# A nanobody against a Chloroflexota single-stranded DNA-binding protein

The target, a single-stranded DNA-binding protein from Chloroflexota: MSLEMHVIGGYVGSDPETREVNGREEPQQVTSFSVAVNDSRRKDSPPTWYRVTAWNGLGNVVGQYVRKGDYVVVTADRLRVSTWEDRSGETRVTLELTASAVDFSANRRGETEAESEPKEEIPF

The starting nanobody (VHH): EVQLVESGGGLVQAGGSLRLFCAASGFTVSNYFIAWLRQAPGKRREWVALILSNGEALYADSVKDRFTISRDNAKNTVSLQMNSLKPEDTAIYFCARVQGFIADLWGQGTQVTVSS

A model of the two together, with the target as the first chain:
């Protein structure tokens, strides 16, 4: 049995897309998005792009809250390489991660959700 | 100039071993993902191995446990150790730099021929 763990941090390249796929017993939901990882040690390096897939409940959270331009940290238990030749004859090499966790900042959302309580106004 | 040059190909008997080298110039190999791909006569080019910038290696199922990709940062090279070679491993082997989702820089290829 092999165990692997991958952690990347980077910026989301496009709004996540959610689709339904056939599961063995019931339909499954999968959410996918791209993440650009920059190497801070070398400013001139181009970013490394990953395609991230999140299933079911995690995918739903990602689809609701993650948007293009967000900074995310993705923890994944599997990294695969997918290759194909596109219509222009270029060989595509895609690093694909299946996420086990996605941590994201709410910087674009602004404030965190807070409990509201009724308050009496104090007249001045 | 930016380039990749493969070497180390040749003729080897089945069960034998061969080591390929991919020398990079004009860029630092450890800043990129470097892939080995191969193309047999009449077949599509297929991915063989990939080394990530952090040094992690990934392999196609057909070569897993037989091939080992490694990187020598001091020499700016990537190598592919090929053990337990089979006739179906016969192909032209290419190294390529991966940027974004595209192999954007290729070597000229080196022929590997495995005889039975």
């Amino acid at each position: 049995m092999s165990l692997e763990m991958h952690v990347i941090g980077g910026y989301v390249g496009s709004d996540p897309e959610t689709r339904e796929v056939n599961g063995r017993e019931e339909p499954q939901q999968v959410t996918s998005f791209s993440v650009a990882v920059n190497d801070s040690r070398r400013k001139d390096s181009p970013p490394t792009w990953y395609r991230v897939t999140a299933w079911n409940g995690l995918g739903n959270v990602v689809g609701q809250y993650v948007r293009k331009g967000d900074y995310v940290v993705v923890t994944a238990d599997r990294l695969r390489v997918s290759t194909w030749e596109d219509r222009s004859g270029e060989t595509r090499v895609t690093l694909e991660l299946t996420a086990s966790a996605v941590d994201f900042s709410a910087n674009r959302r602004g404030e965190t959700e807070a409990e509201s309580e009724p308050k009496e106004e104090i007249p001045f | 100039e930016v380039q990749l040059v493969e070497s180390g190909g040749g003729l080897v008997q089945a069960g034998g071993s061969l080591r390929l080298f991919c020398a990079a110039s004009g860029f630092t190999v450890s800043n990129y993902f470097i892939a080995w791909l191969r193309q047999a006569p009449g077949k599509r080019r297929e991915w063989v191995a990939l080394i990530l910038s952090n040094g992690e290696a990934l392999y196609a199922d057909s070569v897993k446990d037989r091939f080992t990709i490694s990187r020598d940062n001091a020499k700016n090279t990537v190598s592919l150790q090929m053990n337990s070679l089979k006739p179906e491993d016969t192909a032209i082997y290419f190294c390529a730099r991966v940027q974004g989702f595209i192999a954007d820089l290729w070597g000229q290829g080196t022929q590997v021929t495995v005889s039975s």

The site lay mostly on target strands, with a loop alongside. The nanobody's CDR3 paired backbone to backbone with one strand, F101 bonding to target V93 and A103 to target T91. Its CDR2, with framework W47 and CDR1 F33, covered a hydrophobic patch around target L79, V81 and L95, while Y32 of CDR1 met the loop at target P46. Numbering runs sequentially along each chain, not by an antibody scheme.

All structures and binding outcomes here were computed predictions, with nothing measured experimentally. Each mutant was built on and compared with the current lead, initially the starting nanobody.

## CDR3 and the paired strand

L58P/V98A/F101W was predicted to bind far more weakly. In the starting nanobody, L58 had covered target L79 and V81, V98 had met target V93, and F101 had nestled among target S34, W49, Y50 and T94. The mutant gave no reliable complex, so a strand-disrupting proline, lost packing and an oversized ring all remained possible causes.

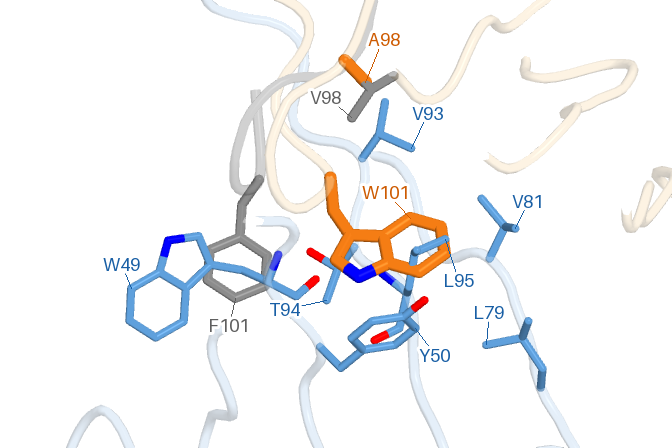
F101W and V98A laid onto the earlier pose near target W49, Y50 and V93, with old side chains gray, new ones orange and target residues blue. Only one of the repeated predictions is pictured each time, with dashes for its possible hydrogen bonds; the text goes by what most predictions agree on, which may be fewer bonds.

G100H/I102L was expected to help, and became the current lead. Glycine had only grazed the target, whereas H100 lay against target W49. L102 kept the isoleucine's contact with target R92 and added target E90, and binder A103 now packed against target T91. Broader coverage by CDR3 probably explained the gain, though neither mutation was tested alone.

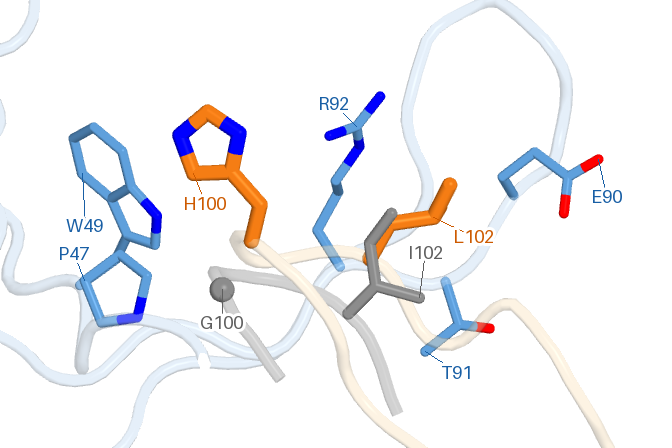
I102L and G100H beside target W49, E90 and R92.

S53E/F101L was expected to be a weaker binder. L101 preserved the backbone bond to target V93 but lost the ring's packing against target S34, W49, Y50, R51 and T94. In CDR2, E53 gave up the serine's hydrogen bond to target T48. Either loss could have mattered.

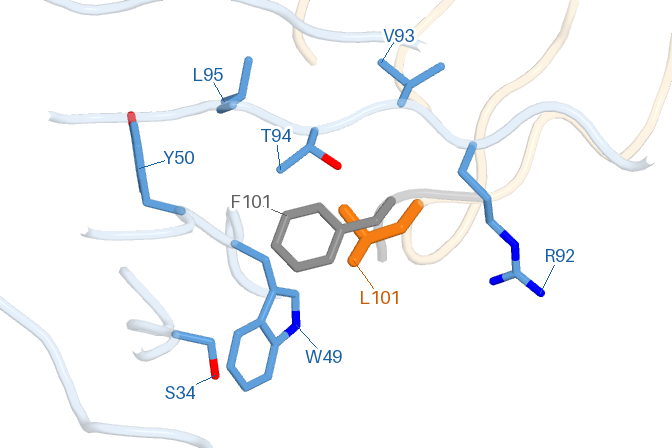
F101L among target S34, W49, Y50 and T94.

L50Y/F101N was predicted to be very harmful. Binder L50 had rested on target V81 and V93, where tyrosine may have been too bulky, and asparagine replaced the well-packed F101 ring with a small polar group. With no dependable structure for the mutant, both explanations stayed tentative.

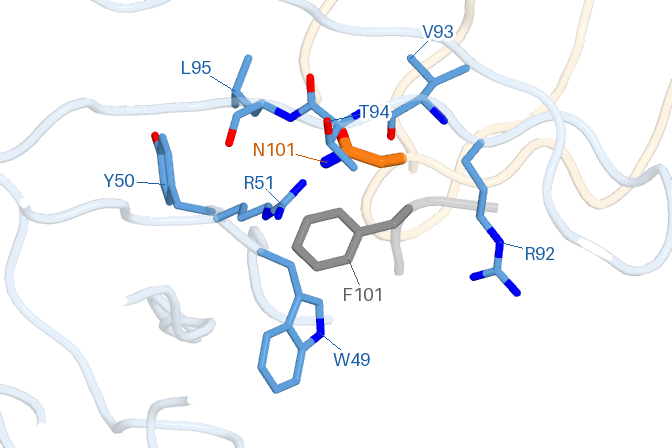
F101N laid onto the earlier pose near target W49, Y50, R51 and T94.

V98L/L102I, both in CDR3, was expected to hurt badly. V98 had contacted target V93, and L102 target E90 and R92, but the mutant could not be placed with confidence. Since the starting nanobody had accommodated I102, suspicion fell mainly on the longer side chain at 98.

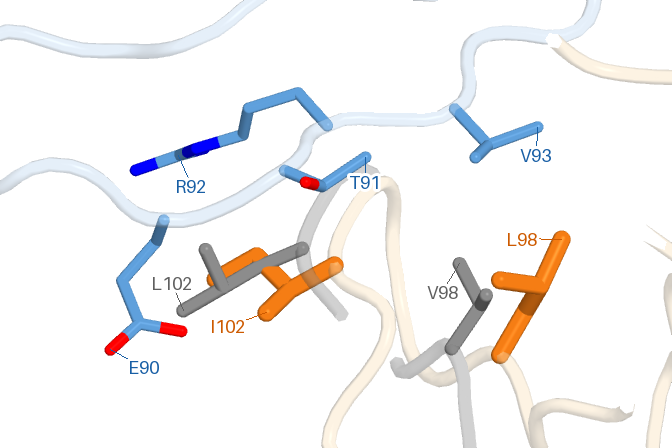
L102I and V98L along target E90, T91, R92 and V93.

With L58M/L102S, the nanobody was predicted to bind more weakly. M58 spread from target V81 to target L79 and R80, while S102 exchanged packing on target E90 and R92 for a hydrogen bond to that glutamate. Binder L50 also lost target V93, and F101 lost target R51. The new contacts apparently did not repay the lost packing.

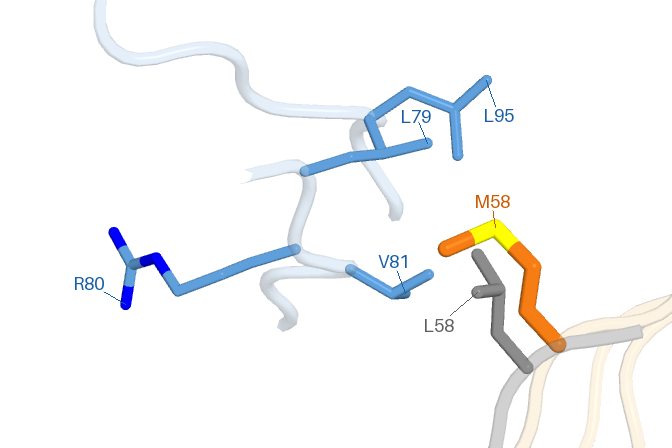
L58M beside target L79, R80 and V81.

## The hydrophobic patch and the neighbouring loop

S30D/L50V was predicted to bind more tightly, and both mutations were carried forward. In CDR1, a backbone hydrogen bond from S30 to target R42 gave way to a salt bridge from D30. The smaller V50 kept target V81 but released target V93, which binder F33 picked up while leaving target T48. Pairing an acid with the arginine was a plausible benefit, but it could not be separated from this repacking.

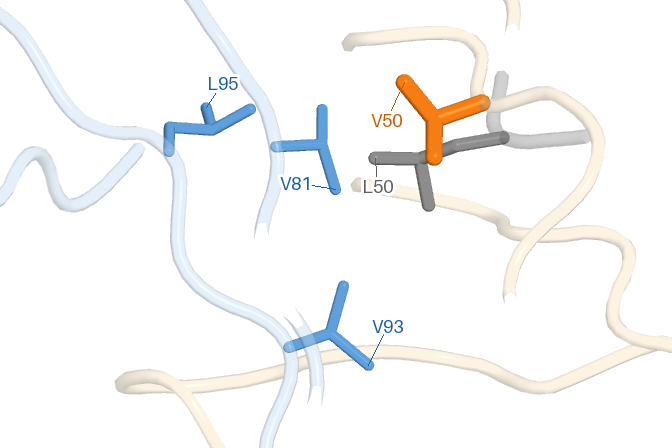
L50V facing target V81, V93 and L95.

V50L/S53P, both in CDR2, was expected to hurt. L50 reached target L95 as well as V81, and binder F33 shifted from target V93 back to T48. S53 had skimmed target T48, and P53 merely brushed target R42. These contacts did not clearly explain the setback.

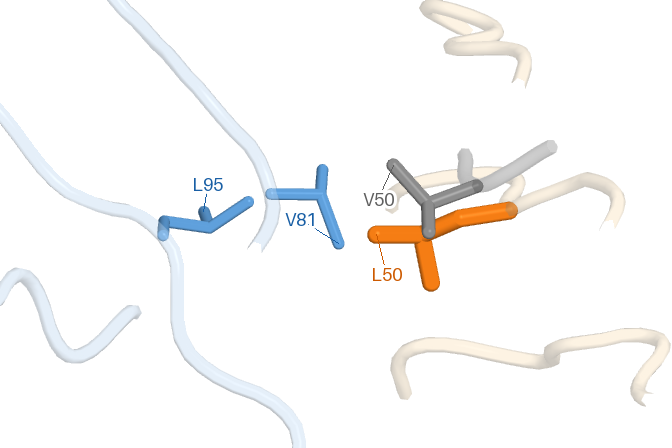
V50L beside target V81 and L95.

## The CDR3 backbone and CDR1

T28D/L102F/A103L was expected to be a much weaker binder. T28 in CDR1 had made no lasting contact, but L102 had lain against target E90 and R92, and A103 had bonded to target T91. Larger side chains might have disturbed the strand pairing, although no trustworthy complex emerged to show it.

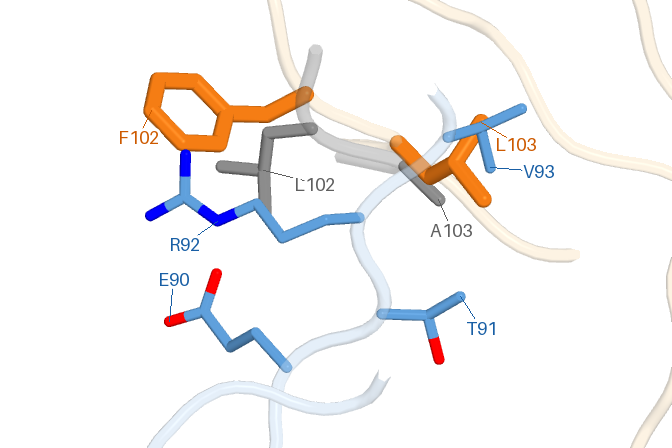
L102F and A103L laid onto the earlier pose along target E90, T91 and R92.

F33Q/F101H/A103G was predicted to be severely harmful. Q33 left target V93 and L95 to hydrogen-bond with target T48. H101 retained only target W49, the backbone bonds to target V93 and T91 disappeared, and binder L102 lost target R92. CDR3 had thus come away from its partner strand, a likely reason for so large an effect.

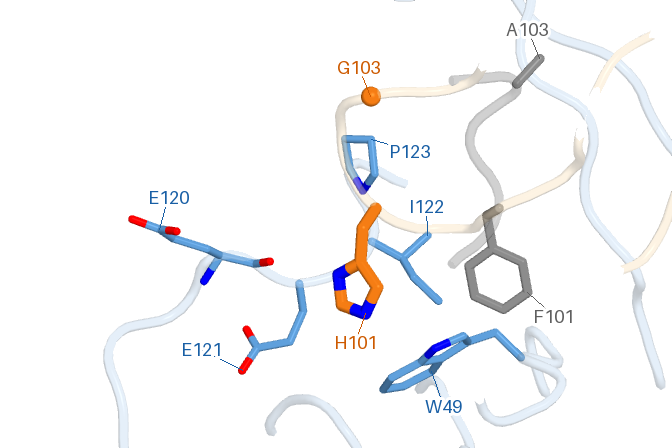
F101H and A103G, with the old binder laid onto the new pose, near target W49, E120, E121, I122 and P123.

T28G/F33W was predicted to bind far more weakly. F33 had sat on target V93 and L95, whereas T28 had no steady partner. Tryptophan may have overfilled the space at 33, or glycine may have loosened CDR1; the modelled complex was too uncertain to tell.

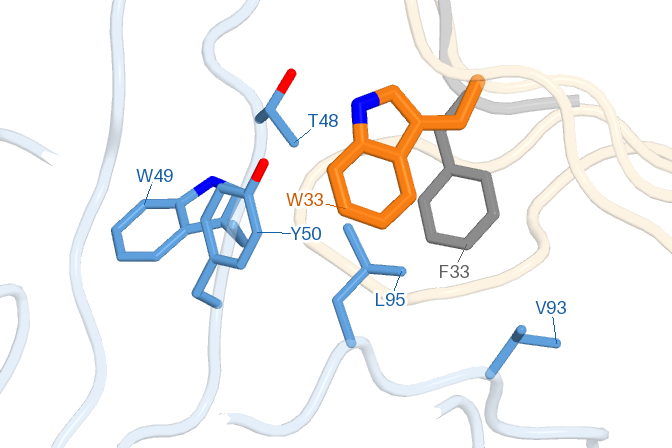
F33W laid onto the earlier pose near target T48, V93 and L95.

## Around the rim of the interface

D30G/L58G/L102E was expected to hurt greatly. It removed the acid paired with target R42 and the leucine covering target L79 and V81, and put a negative charge where L102 had met target E90 and R92. Any of these could have contributed, and no convincing binding mode was found.

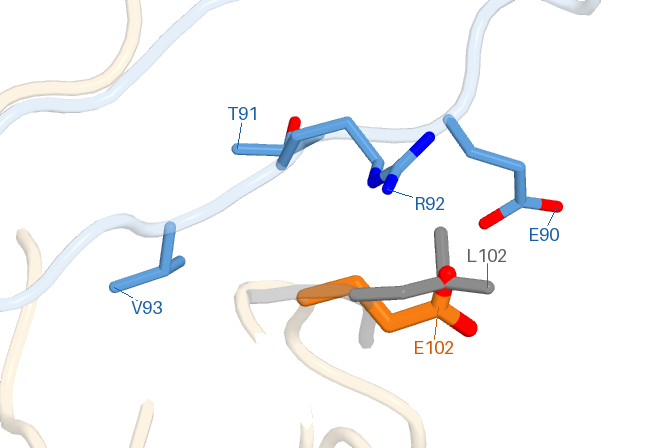
L102E beside target E90 and R92.

Y32N/L58V was predicted to be harmless but no improvement, so the current lead stayed. N32 largely lost the tyrosine's contact with target P46, and V58 kept target V81 without reaching L79. Framework W47 gained a hydrogen bond to the backbone of target V81, perhaps offsetting the reduced packing.

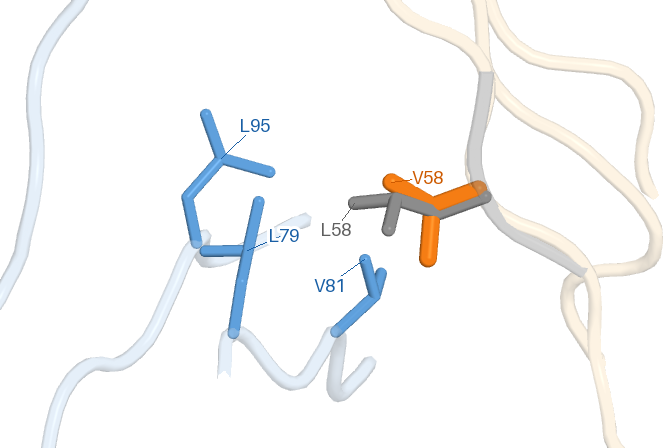
L58V near target L79, V81 and L95.

E56Y/A103N gave what was expected to be a far weaker binder. E56 in CDR2 had only skirted target H6 and L79, whereas A103 had both packed against and backbone-bonded to target T91. That made a poor fit at 103 the more tempting explanation, but the mutant lacked a reliable structure and the tyrosine could not be cleared.

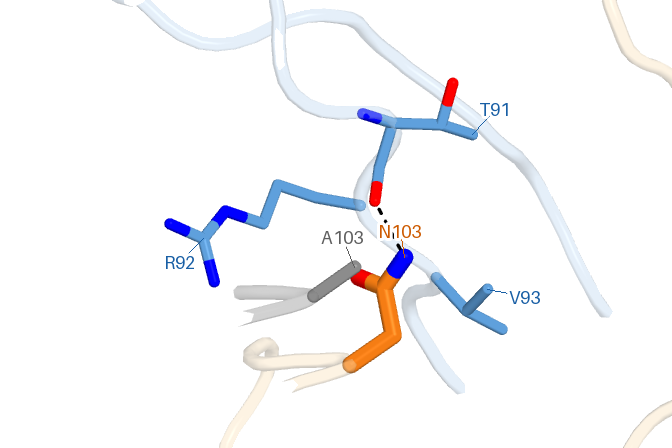
A103N beside target T91, R92 and V93.

L52F/E56L/L102A was predicted to be highly harmful. Binder L52 had rested on target L95, E56 had been peripheral, and L102 had covered target E90 and R92. Crowding at 52 and lost packing at 102 were reasonable guesses, since the mutant's position on the target remained unresolved.

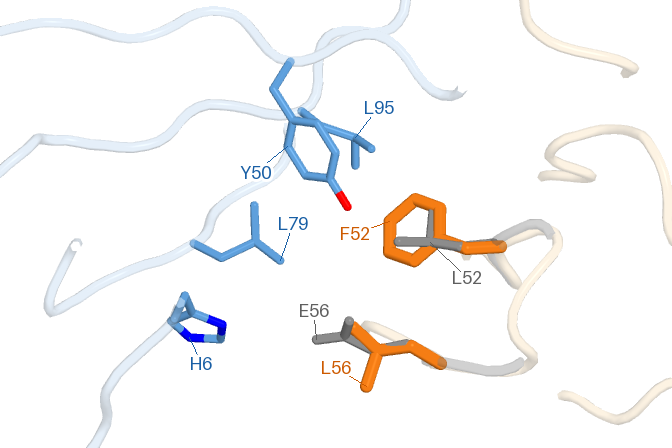
L52F and E56L laid onto the earlier pose near target H6, Y50, L79 and L95.

## The target's R42 loop and adjoining strands

D30A/S53G/F101T was expected to leave binding about unchanged, and was not kept. A30 lost the salt bridge to target R42, but G53 made a backbone hydrogen bond to that arginine. T101 gave up most of the ring's packing yet retained target T94 and the backbone bond to target V93. Both T101 and the backbone of binder H100 gained hydrogen bonds to target R92. Polar contacts seemed able to compensate for the phenylalanine in this combination.

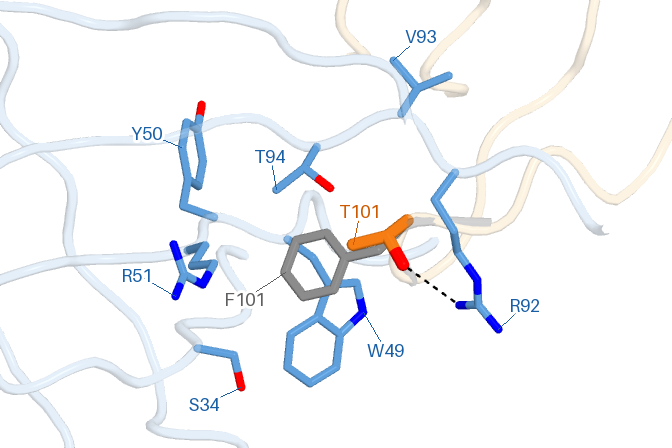
F101T among target W49, Y50, R92, V93 and T94.

F33V/V50L/S53P was expected to be a stronger binder, and became the current lead. V33 gave up packing on target V93 and L95, while L50 extended from target V81 to L95. The P53 backbone accepted a hydrogen bond from target R42, and binder N31 settled against target P46. Because V50L/S53P alone had been predicted to hurt the same lead, F33V made the difference in this setting. The smaller residue may have left room for the other two to fit.

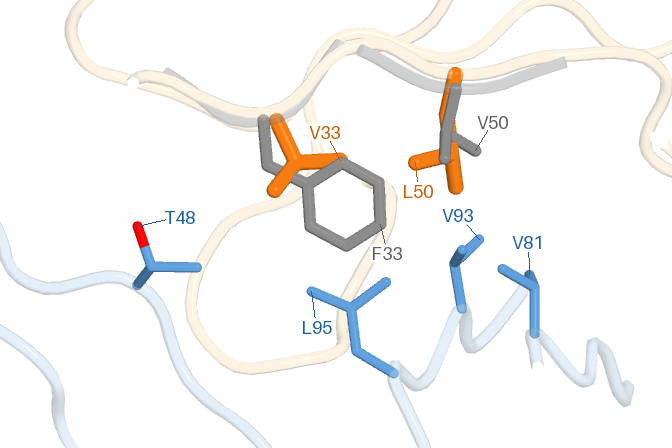
V50L and F33V facing target T48, V81, V93 and L95.

N31I/E56L/H100E was predicted to be roughly neutral, and was not adopted. I31 added target R42 and S45 to the contact with P46, but binder D30 lost its backbone bond to target R42. L56 remained marginal, like the glutamate before it, and E100 lay against target W49 as histidine had, suggesting that this contact did not require a ring.

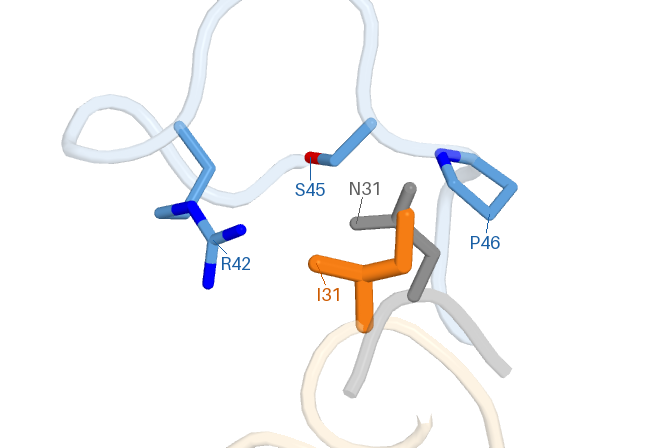
N31I beside target R42, S45 and P46.

## The interface as a whole

The best design carried S30D/F33V/S53P/G100H/I102L, with position 50 back at its original leucine. It was predicted to bind far more tightly than the starting nanobody, through a confidently modelled interface.

Its sequence: EVQLVESGGGLVQAGGSLRLFCAASGFTVDNYVIAWLRQAPGKRREWVALILPNGEALYADSVKDRFTISRDNAKNTVSLQMNSLKPEDTAIYFCARVQHFLADLWGQGTQVTVSS

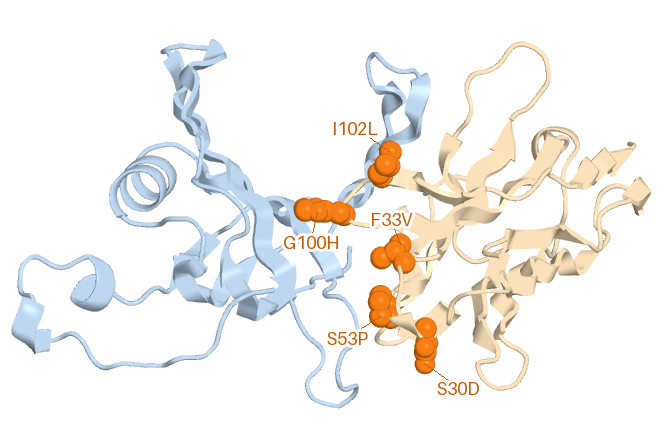
The whole final complex, with the target pale blue, the binder pale orange and side chains that differ from the start as orange spheres.

The predictions favored a CDR3 paired with target T91 and V93 through the backbone of binder positions 103 and 101. Alanine suited 103, where every replacement came in a much poorer mutant, though never alone. Phenylalanine at 101 packed broadly around target W49 and Y50; only the threonine combination, with its added hydrogen bonds, matched it. Leucine was preferred at 102, against target E90 and R92, together with a side chain at 100 that reached target W49.

Over target L79, V81, V93 and L95, the predictions favored moderately sized aliphatic residues: binder L50, L52, L58 and V98, flanked by framework W47 and W106. Neighbours were best chosen together, as V33 was with L50 and P53. Target R42 was well served by an acid at binder position 30 and a backbone acceptor at 53, while binder positions 31, 32 and 56 tolerated some variation. The changes to avoid, all judged from combined mutations, were larger side chains at 33, 52, 98 and 103, tyrosine at 50, proline or glycine at 58, and anything that pulled CDR3 off its partner strand.